# Recognizing a partly apolar surface on HU

The DNA-binding protein HU from Saganbacteria posed a problem of mixed chemistry. The site combined methionine, leucine and isoleucine side chains, which favor burial, with polar groups that need either water or a hydrogen-bonding partner. A 76-residue helical minibinder had to accommodate both.

Target sequence, possibly one domain of the protein: MNKQELCNMISKNTNMSKSKVMGMLDQTFGAISSSLKKGQEVRLVGFGTWKKVKRKARPGRNPQTGKKLTIPARNVVKFSTSQNLFDLIN

Starting binder: PLSRRRATRRIRRLLRRFARTGDRRPLIAAARVVDASPNVPGMALLEFILAALAVGDPGMRRAVRARLDDSERRSQ

The predicted pose of the binder on its target:
Amino acid sequence: MNKQELCNMISKNTNMSKSKVMGMLDQTFGAISSSLKKGQEVRLVGFGTWKKVKRKARPGRNPQTGKKLTIPARNVVKFSTSQNLFDLIN
Amino acid sequence: PLSRRRATRRIRRLLRRFARTGDRRPLIAAARVVDASPNVPGMALLEFILAALAVGDPGMRRAVRARLDDSERRSQ
């Protein structure tokens, strides 16, 4: 399901215009992104938690050439599901 | 327009009613509050989005109900 399909479903279910729903989605995901950038968790009890996790730089190799390279330190986002969500899908 | 706190409370009350009964009318009423209220907190918007996606999905409605019940306990 992509963003447009999500927008269409919400618009249908709530009678909000697609334009208003798209703006609301942007606002919501913008707030989530901003919190994660600041290092804050986004915890939604019943569904899960987003958190920013730091990955250390490490040595690696190009799988095509075997040449040595450094995989740089980077931040990634992890989503951990709640028990309620686990139960919903099992 | 309602204050941020009053709008949030009204939205959550309506979403709980939707989650308990499956009746779309409270969900549509919550949508009108969202549309009229520029200052709704991001967590309340997310709860509304999840409820809107739960239409016709009793399992997802139960998850939304659990989220809203936890939110009420935490709001003092």

Structures and outcomes alike were computed rather than measured, with each edit's effect inferred from the predicted interface. Every round began from the current lead, initially the starting binder. Edits always refer to binder residues.

## Helix 4 and the hydrophobic face of helix 3

Round 1 tried R74N in helix 4, where the arginine lay near the target's like-charged R43. Computed binding was essentially unchanged, and the edit was dropped. The asparagine found no steady partner, suggesting that the repulsion had cost little, perhaps because water screened it.

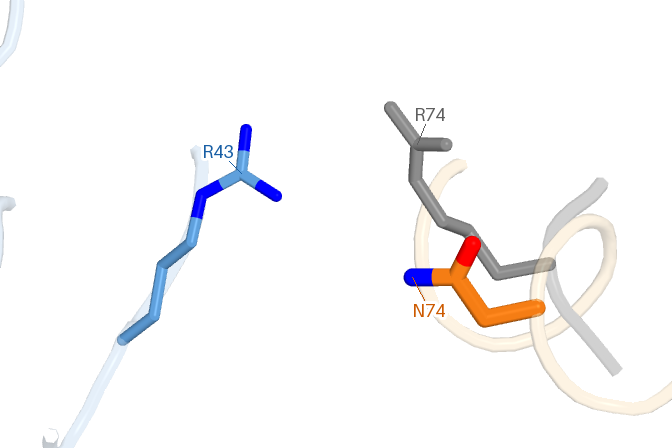
R74N beside target R43, with the old side chain gray, the new one orange and target residues blue. Each close-up shows one of several predicted models, with close polar atoms joined by dashes; a bond that most other predictions lack is treated as absent in the text.

Round 2 combined G42P/L53A/M60L. In helix 3, G42 had grazed target T28 and L53 had rested against target L6, M9 and I10; in helix 4, M60 had brushed target F47 and L88. The design came out ahead in the prediction and became the current lead. P42 now met the target's A31, L60 lay against F47, and A53 only skimmed M9. Proline may have steadied the start of its helix, but no edit could be credited separately.

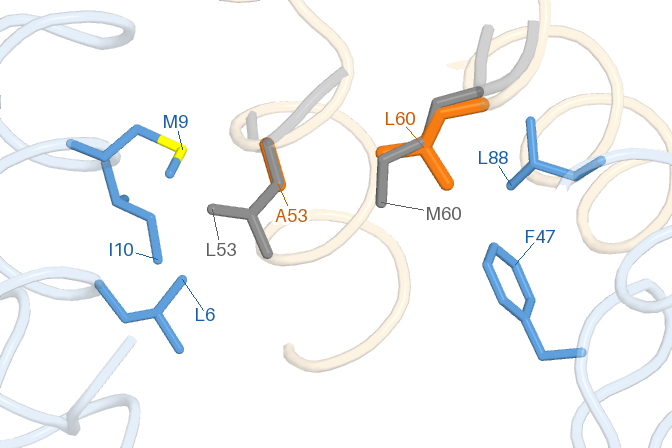
L53A and M60L with target L6, M9, I10, F47 and L88.

## The flanking helices

Round 3 made V34I in helix 2, at a valine in light contact with target M16 and M24. Computed binding held level, so valine stayed. Isoleucine reached the same methionines just as lightly, its extra carbon apparently filling nothing useful.

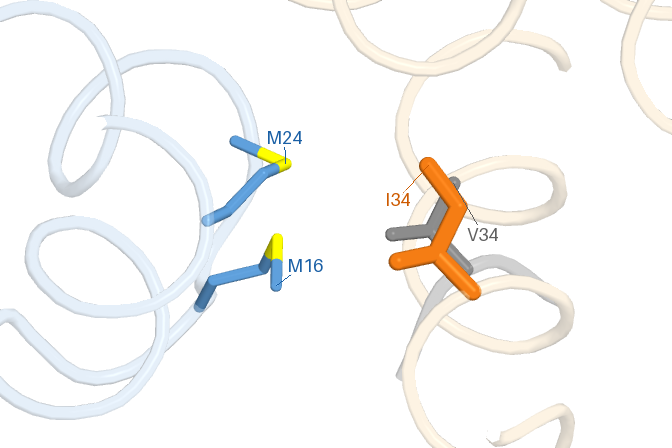
V34I near target M16 and M24.

Round 4 introduced A52F/A53Y/R67F. Helix 3's A52 had sat against target I10, its backbone hydrogen-bonded to target N13; A53 had skimmed target M9; and helix 4's R67 had lain along target L44 and V45. Computed binding fell sharply, and the edits were discarded. No reliable bound arrangement emerged. Aromatic rings in place of alanines may have crowded the interface, though the cause could not be isolated.

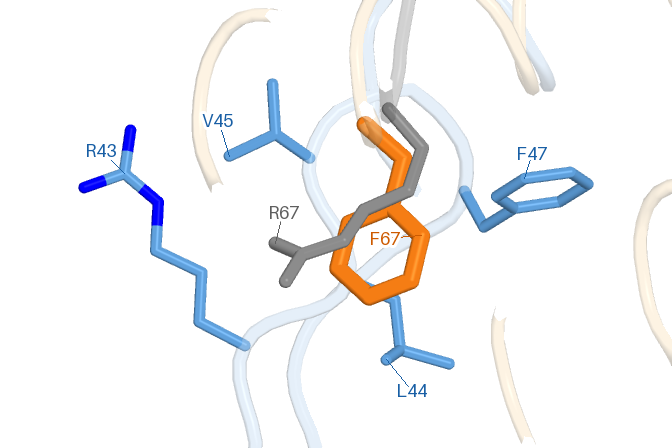
R67F with target R43, L44, V45 and F47.

Round 5 tested V40L/L60E/A63Q. The loop residue V40 had grazed target Q27, while L60 and A63 in helix 4 had both contacted target F47. The prediction was about even, and the current lead stood. Q63 hydrogen-bonded to the target's N84 backbone and leaned on N84 and L88, but E60 and the binder's L50 no longer covered F47. L40 still only grazed Q27. Gains and losses may have cancelled.

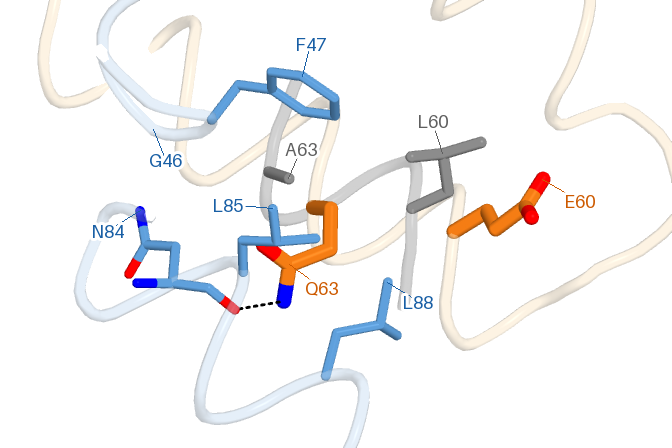
A63Q and L60E with target G46, F47, N84, L85 and L88.

Round 6 made R67Q, replacing the arginine that lay along target L44 and V45. Computed binding went up, and this became the current lead. Glutamine kept the L44 contact and hydrogen-bonded to the V45 backbone, with a bond between the main chains as well. The binder's A63 also settled against target G46. A shorter, neutral amide probably let helix 4 approach the target's exposed peptide groups.

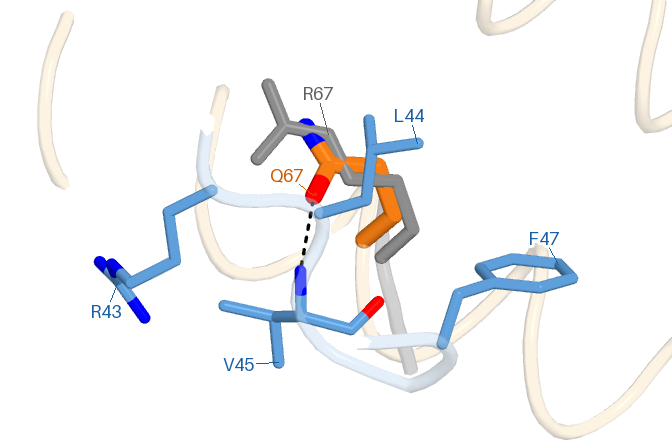
R67Q with target R43, L44, V45 and F47.

Round 7 combined A31V/D35W/R74D. In helix 2, A31 had touched target T14 and M16, and D35 had formed a salt bridge with target K20; R74 remained near target R43. The variant came out behind in the prediction and was set aside. V31 kept its partners, W35 lay against K20 without the charge pairing, and D74 found no steady partner. The binder's L27 and F48 lost T14, hinting that added bulk had shifted the fit.

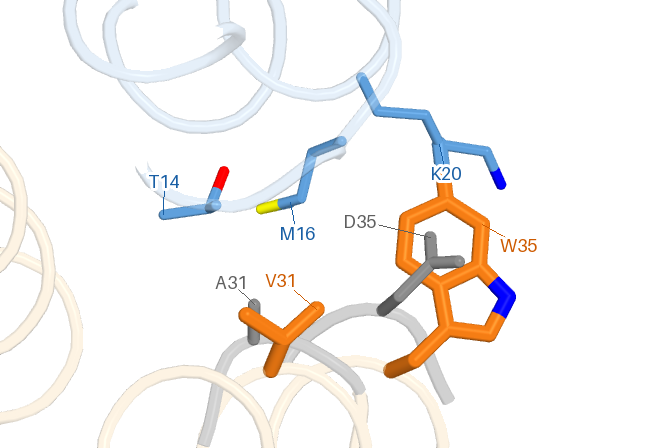
A31V and D35W with target T14, M16 and K20.

## Around the target's methionines

Round 8 tried V34M/L45I/A63H. V34 had brushed target M16 and M24, helix 3's L45 had covered target M24 and Q27, and A63 had met target G46. Computed binding went down, and none of the edits was kept. M34 and I45 both contacted M24, while H63 spread across target G46, F47, N84 and L88 and hydrogen-bonded to the N84 backbone. However, the binder's I28 lost target T14 and its I49 lost target T28. The new contacts may have come at the expense of overall seating.

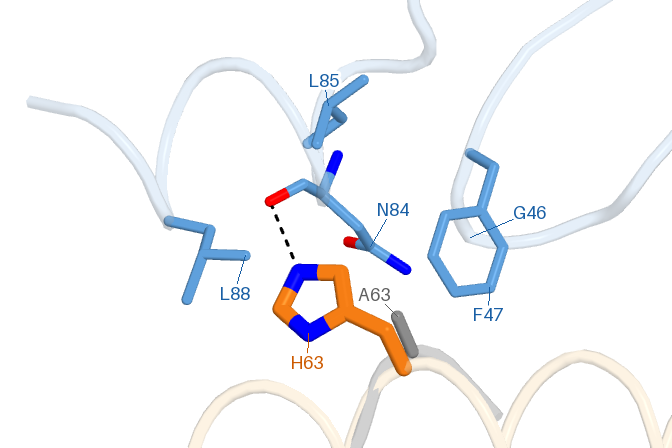
A63H with target G46, F47, N84, L85 and L88.

Round 9 made F48L in helix 3, where the ring had spanned target T14, M16 and M24. The prediction hardly moved, and phenylalanine was retained. Leucine reached only M24, while the binder's L60 picked up target L88. The ring's wider reach seemed dispensable here.

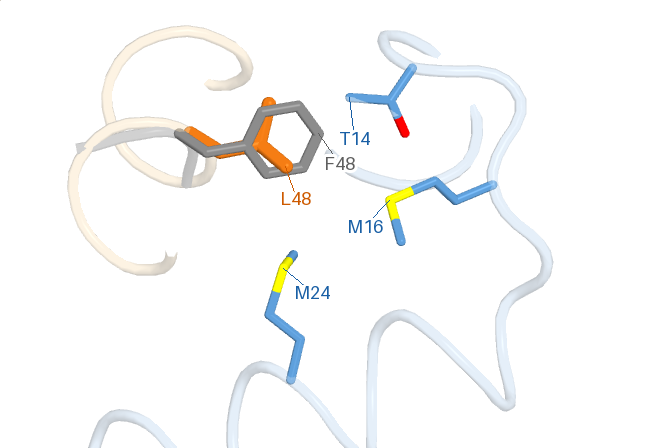
F48L with target T14, M16 and M24.

Round 10 joined V40Y/F48I/R74N, altering the light contact with target Q27, the ring across target T14, M16 and M24, and the charge near target R43. This design fell behind in the prediction and was dropped. Y40 had no steady partner, I48 touched only M24, and N74 grazed R43. The binder's R24 also lost its hydrogen bond to the target's N13 backbone. Since R74N alone had been neutral earlier, suspicion fell on the other edits.

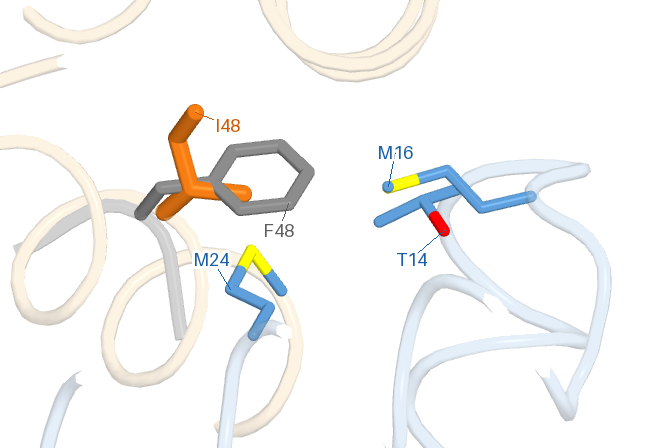
F48I with target T14, M16 and M24.

Round 11 placed L45D at the leucine covering target M24 and Q27. Computed binding stayed about the same, so leucine remained. Aspartate still touched M24; the binder's V34 closed against target M16, and D35 lost its close packing with target K20. Burying a carboxylate is usually costly, so this position was probably partly exposed to water.

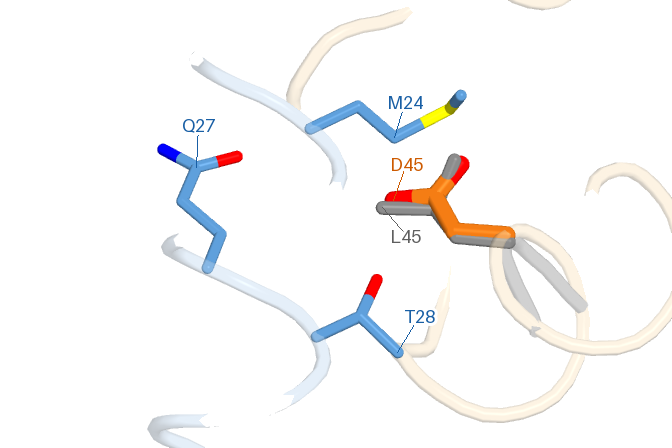
L45D with target M24, Q27 and T28.

## The surface around target I10 and N13

Round 12 made A52L alone, at the alanine that touched target I10 and bonded through its backbone to target N13. Computed binding dropped steeply, and alanine was kept. Leucine contacted target I10 and T14, but the N13 bond vanished. Helix 2 gained a contact between D35 and target M16, yet R24 lost N13, and L27 and I28 lost T14. The larger side chain apparently acted as a wedge.

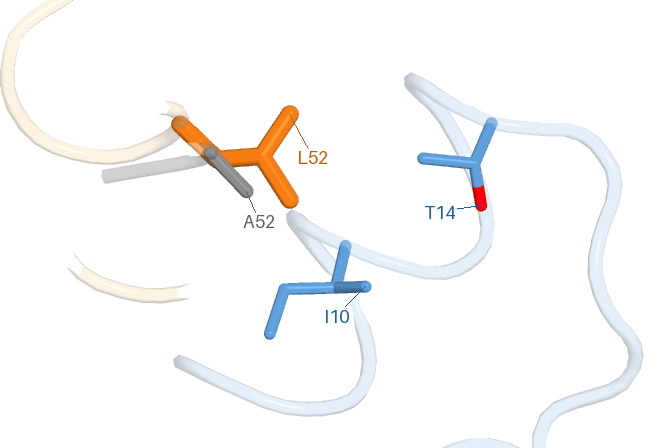
A52L with target I10 and T14.

Round 13 tested D35S/L50V/A52L, changing the salt bridge to target K20, a helix 3 leucine against target L44 and F47, and the same alanine. The design came out far behind in the prediction and was rejected. S35 bonded to K20 through its backbone, and V50 kept only F47. L52 again met I10 and T14, with the same helix 2 losses, so it probably accounted for much of the decline.

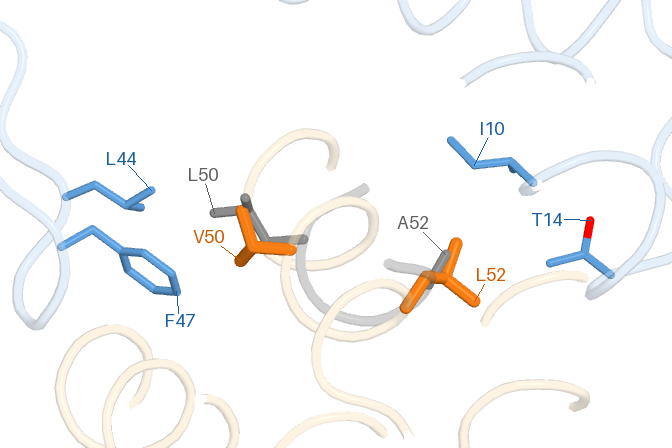
A52L and L50V with target I10, T14, L44 and F47.

Round 14 tried R24Q at the helix 2 arginine that hydrogen-bonded to the target's N13 backbone. Computed binding showed no clear change, and the current lead stayed. Glutamine made the same bond, suggesting that positive charge was unnecessary.

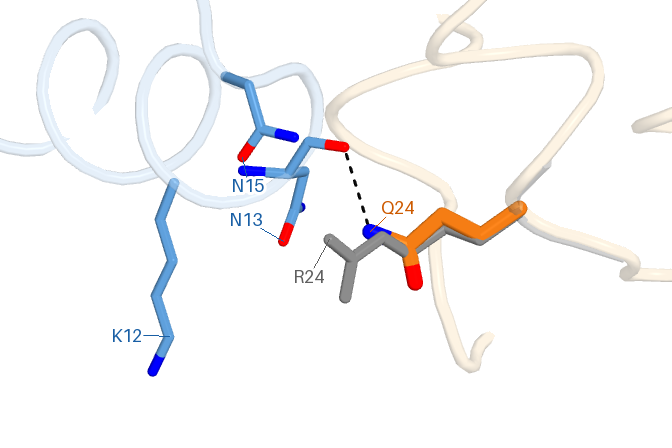
R24Q with target K12, N13 and N15.

## Helix 4 along the target's backbone

Round 15 made A63G, removing the methyl group that rested on target G46. The variant came out ahead in the prediction and became the current lead. Glycine only brushed target G46 and N84, but the binder's G59 backbone now hydrogen-bonded to N84. In helix 3, L45 gained target T28 and L46 gained target I32. Although glycine usually destabilizes helices, here it seemed to allow a closer fit.

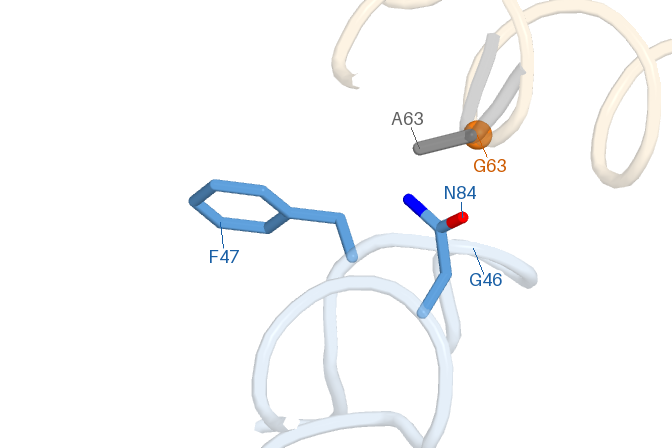
A63G with target G46, F47 and N84.

Round 16 applied Q67R, a reversion of the glutamine that touched target L44 and bonded to the target's V45 backbone. Computed binding went down, so glutamine stayed. Arginine lay along both residues without that bond. The binder's M43 lost L44, L45 lost T28, and G59 lost its bond to N84, supporting the idea that glutamine helped seat the wider interface.

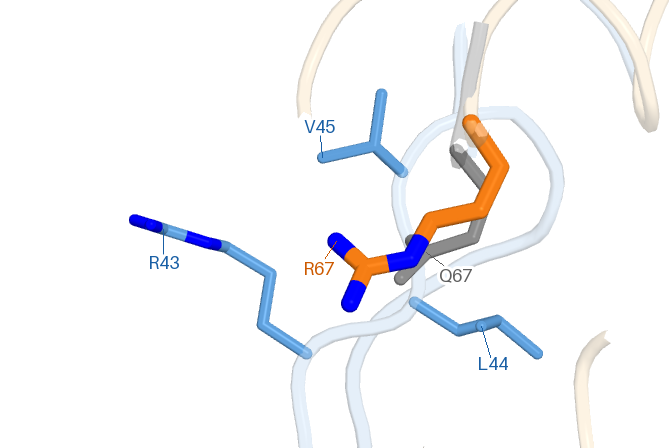
Q67R with target R43, L44 and V45.

## Helix 2 beside target N13 and T14

Round 17 tested R24K at the arginine bonded to the target's N13 backbone. The prediction was a near tie, and arginine was retained. Lysine lay against N13 without the hydrogen bond, which therefore seemed to contribute little by itself.

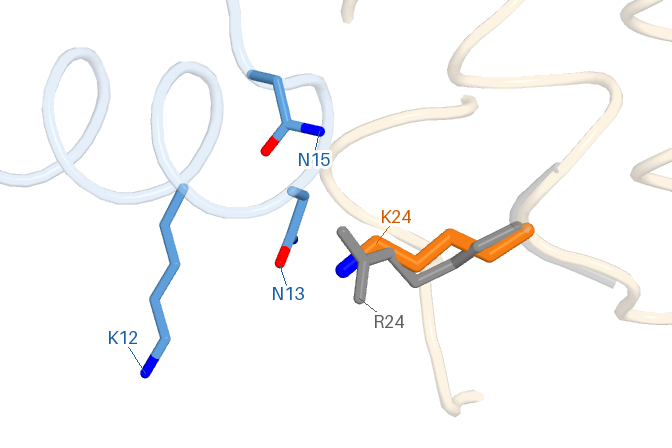
R24K with target K12, N13 and N15.

Round 18 made I28M, where isoleucine had rested against target T14. Computed binding remained level, and the edit was not adopted. Methionine kept T14 and also reached target N15, a polar loop residue that probably offered little surface worth burying.

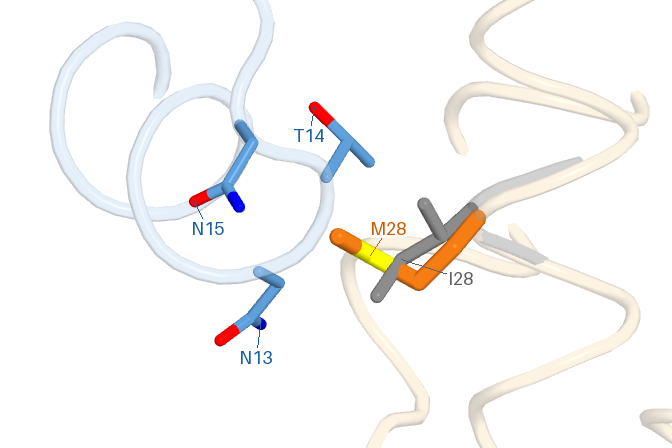
I28M with target N13, T14 and N15.

## What the site asked of a binder

The best design came from round 15 and carried G42P/L53A/M60L/A63G/R67Q. It came out far ahead of the start in the prediction, with a confidently modelled interface.

Final binder: PLSRRRATRRIRRLLRRFARTGDRRPLIAAARVVDASPNVPPMALLEFILAAAAVGDPGLRRGVRAQLDDSERRSQ

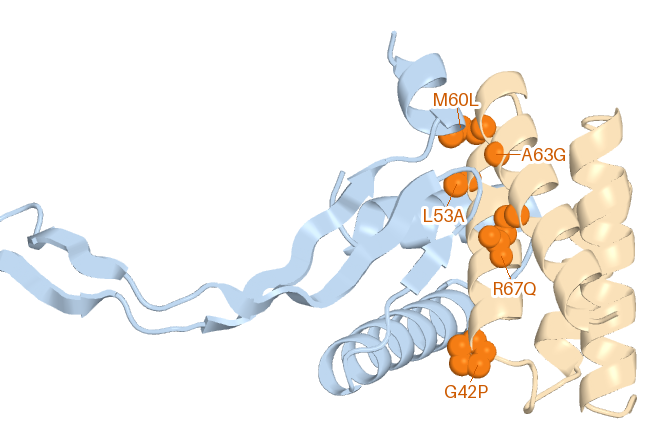
The whole final complex, with the target pale blue, the binder pale orange and side chains differing from the start as orange spheres.

The predictions favored a hydrophobic helix 3 seated close to the target. Binder L46 and I49, never varied, together covered target I10, M24, L25, T28, I32 and L44, with M43 and L50 also against L44. Helix 2 laid small or aliphatic side chains on target T14 and M16 and paired D35 with target K20. Proline 42, alanine 53 and leucine 60 were favored as a set.

The clearest computed preferences were for alanine at binder position 52, glycine at 63 and glutamine at 67, each associated with hydrogen bonding that involved a backbone. Positions 24, 28, 34, 45, 48 and 74 tolerated the single edits tried. The predictions argued against bulk at 52, arginine at 67, and larger side chains that gained local contacts while loosening the fit around target N13 and T14.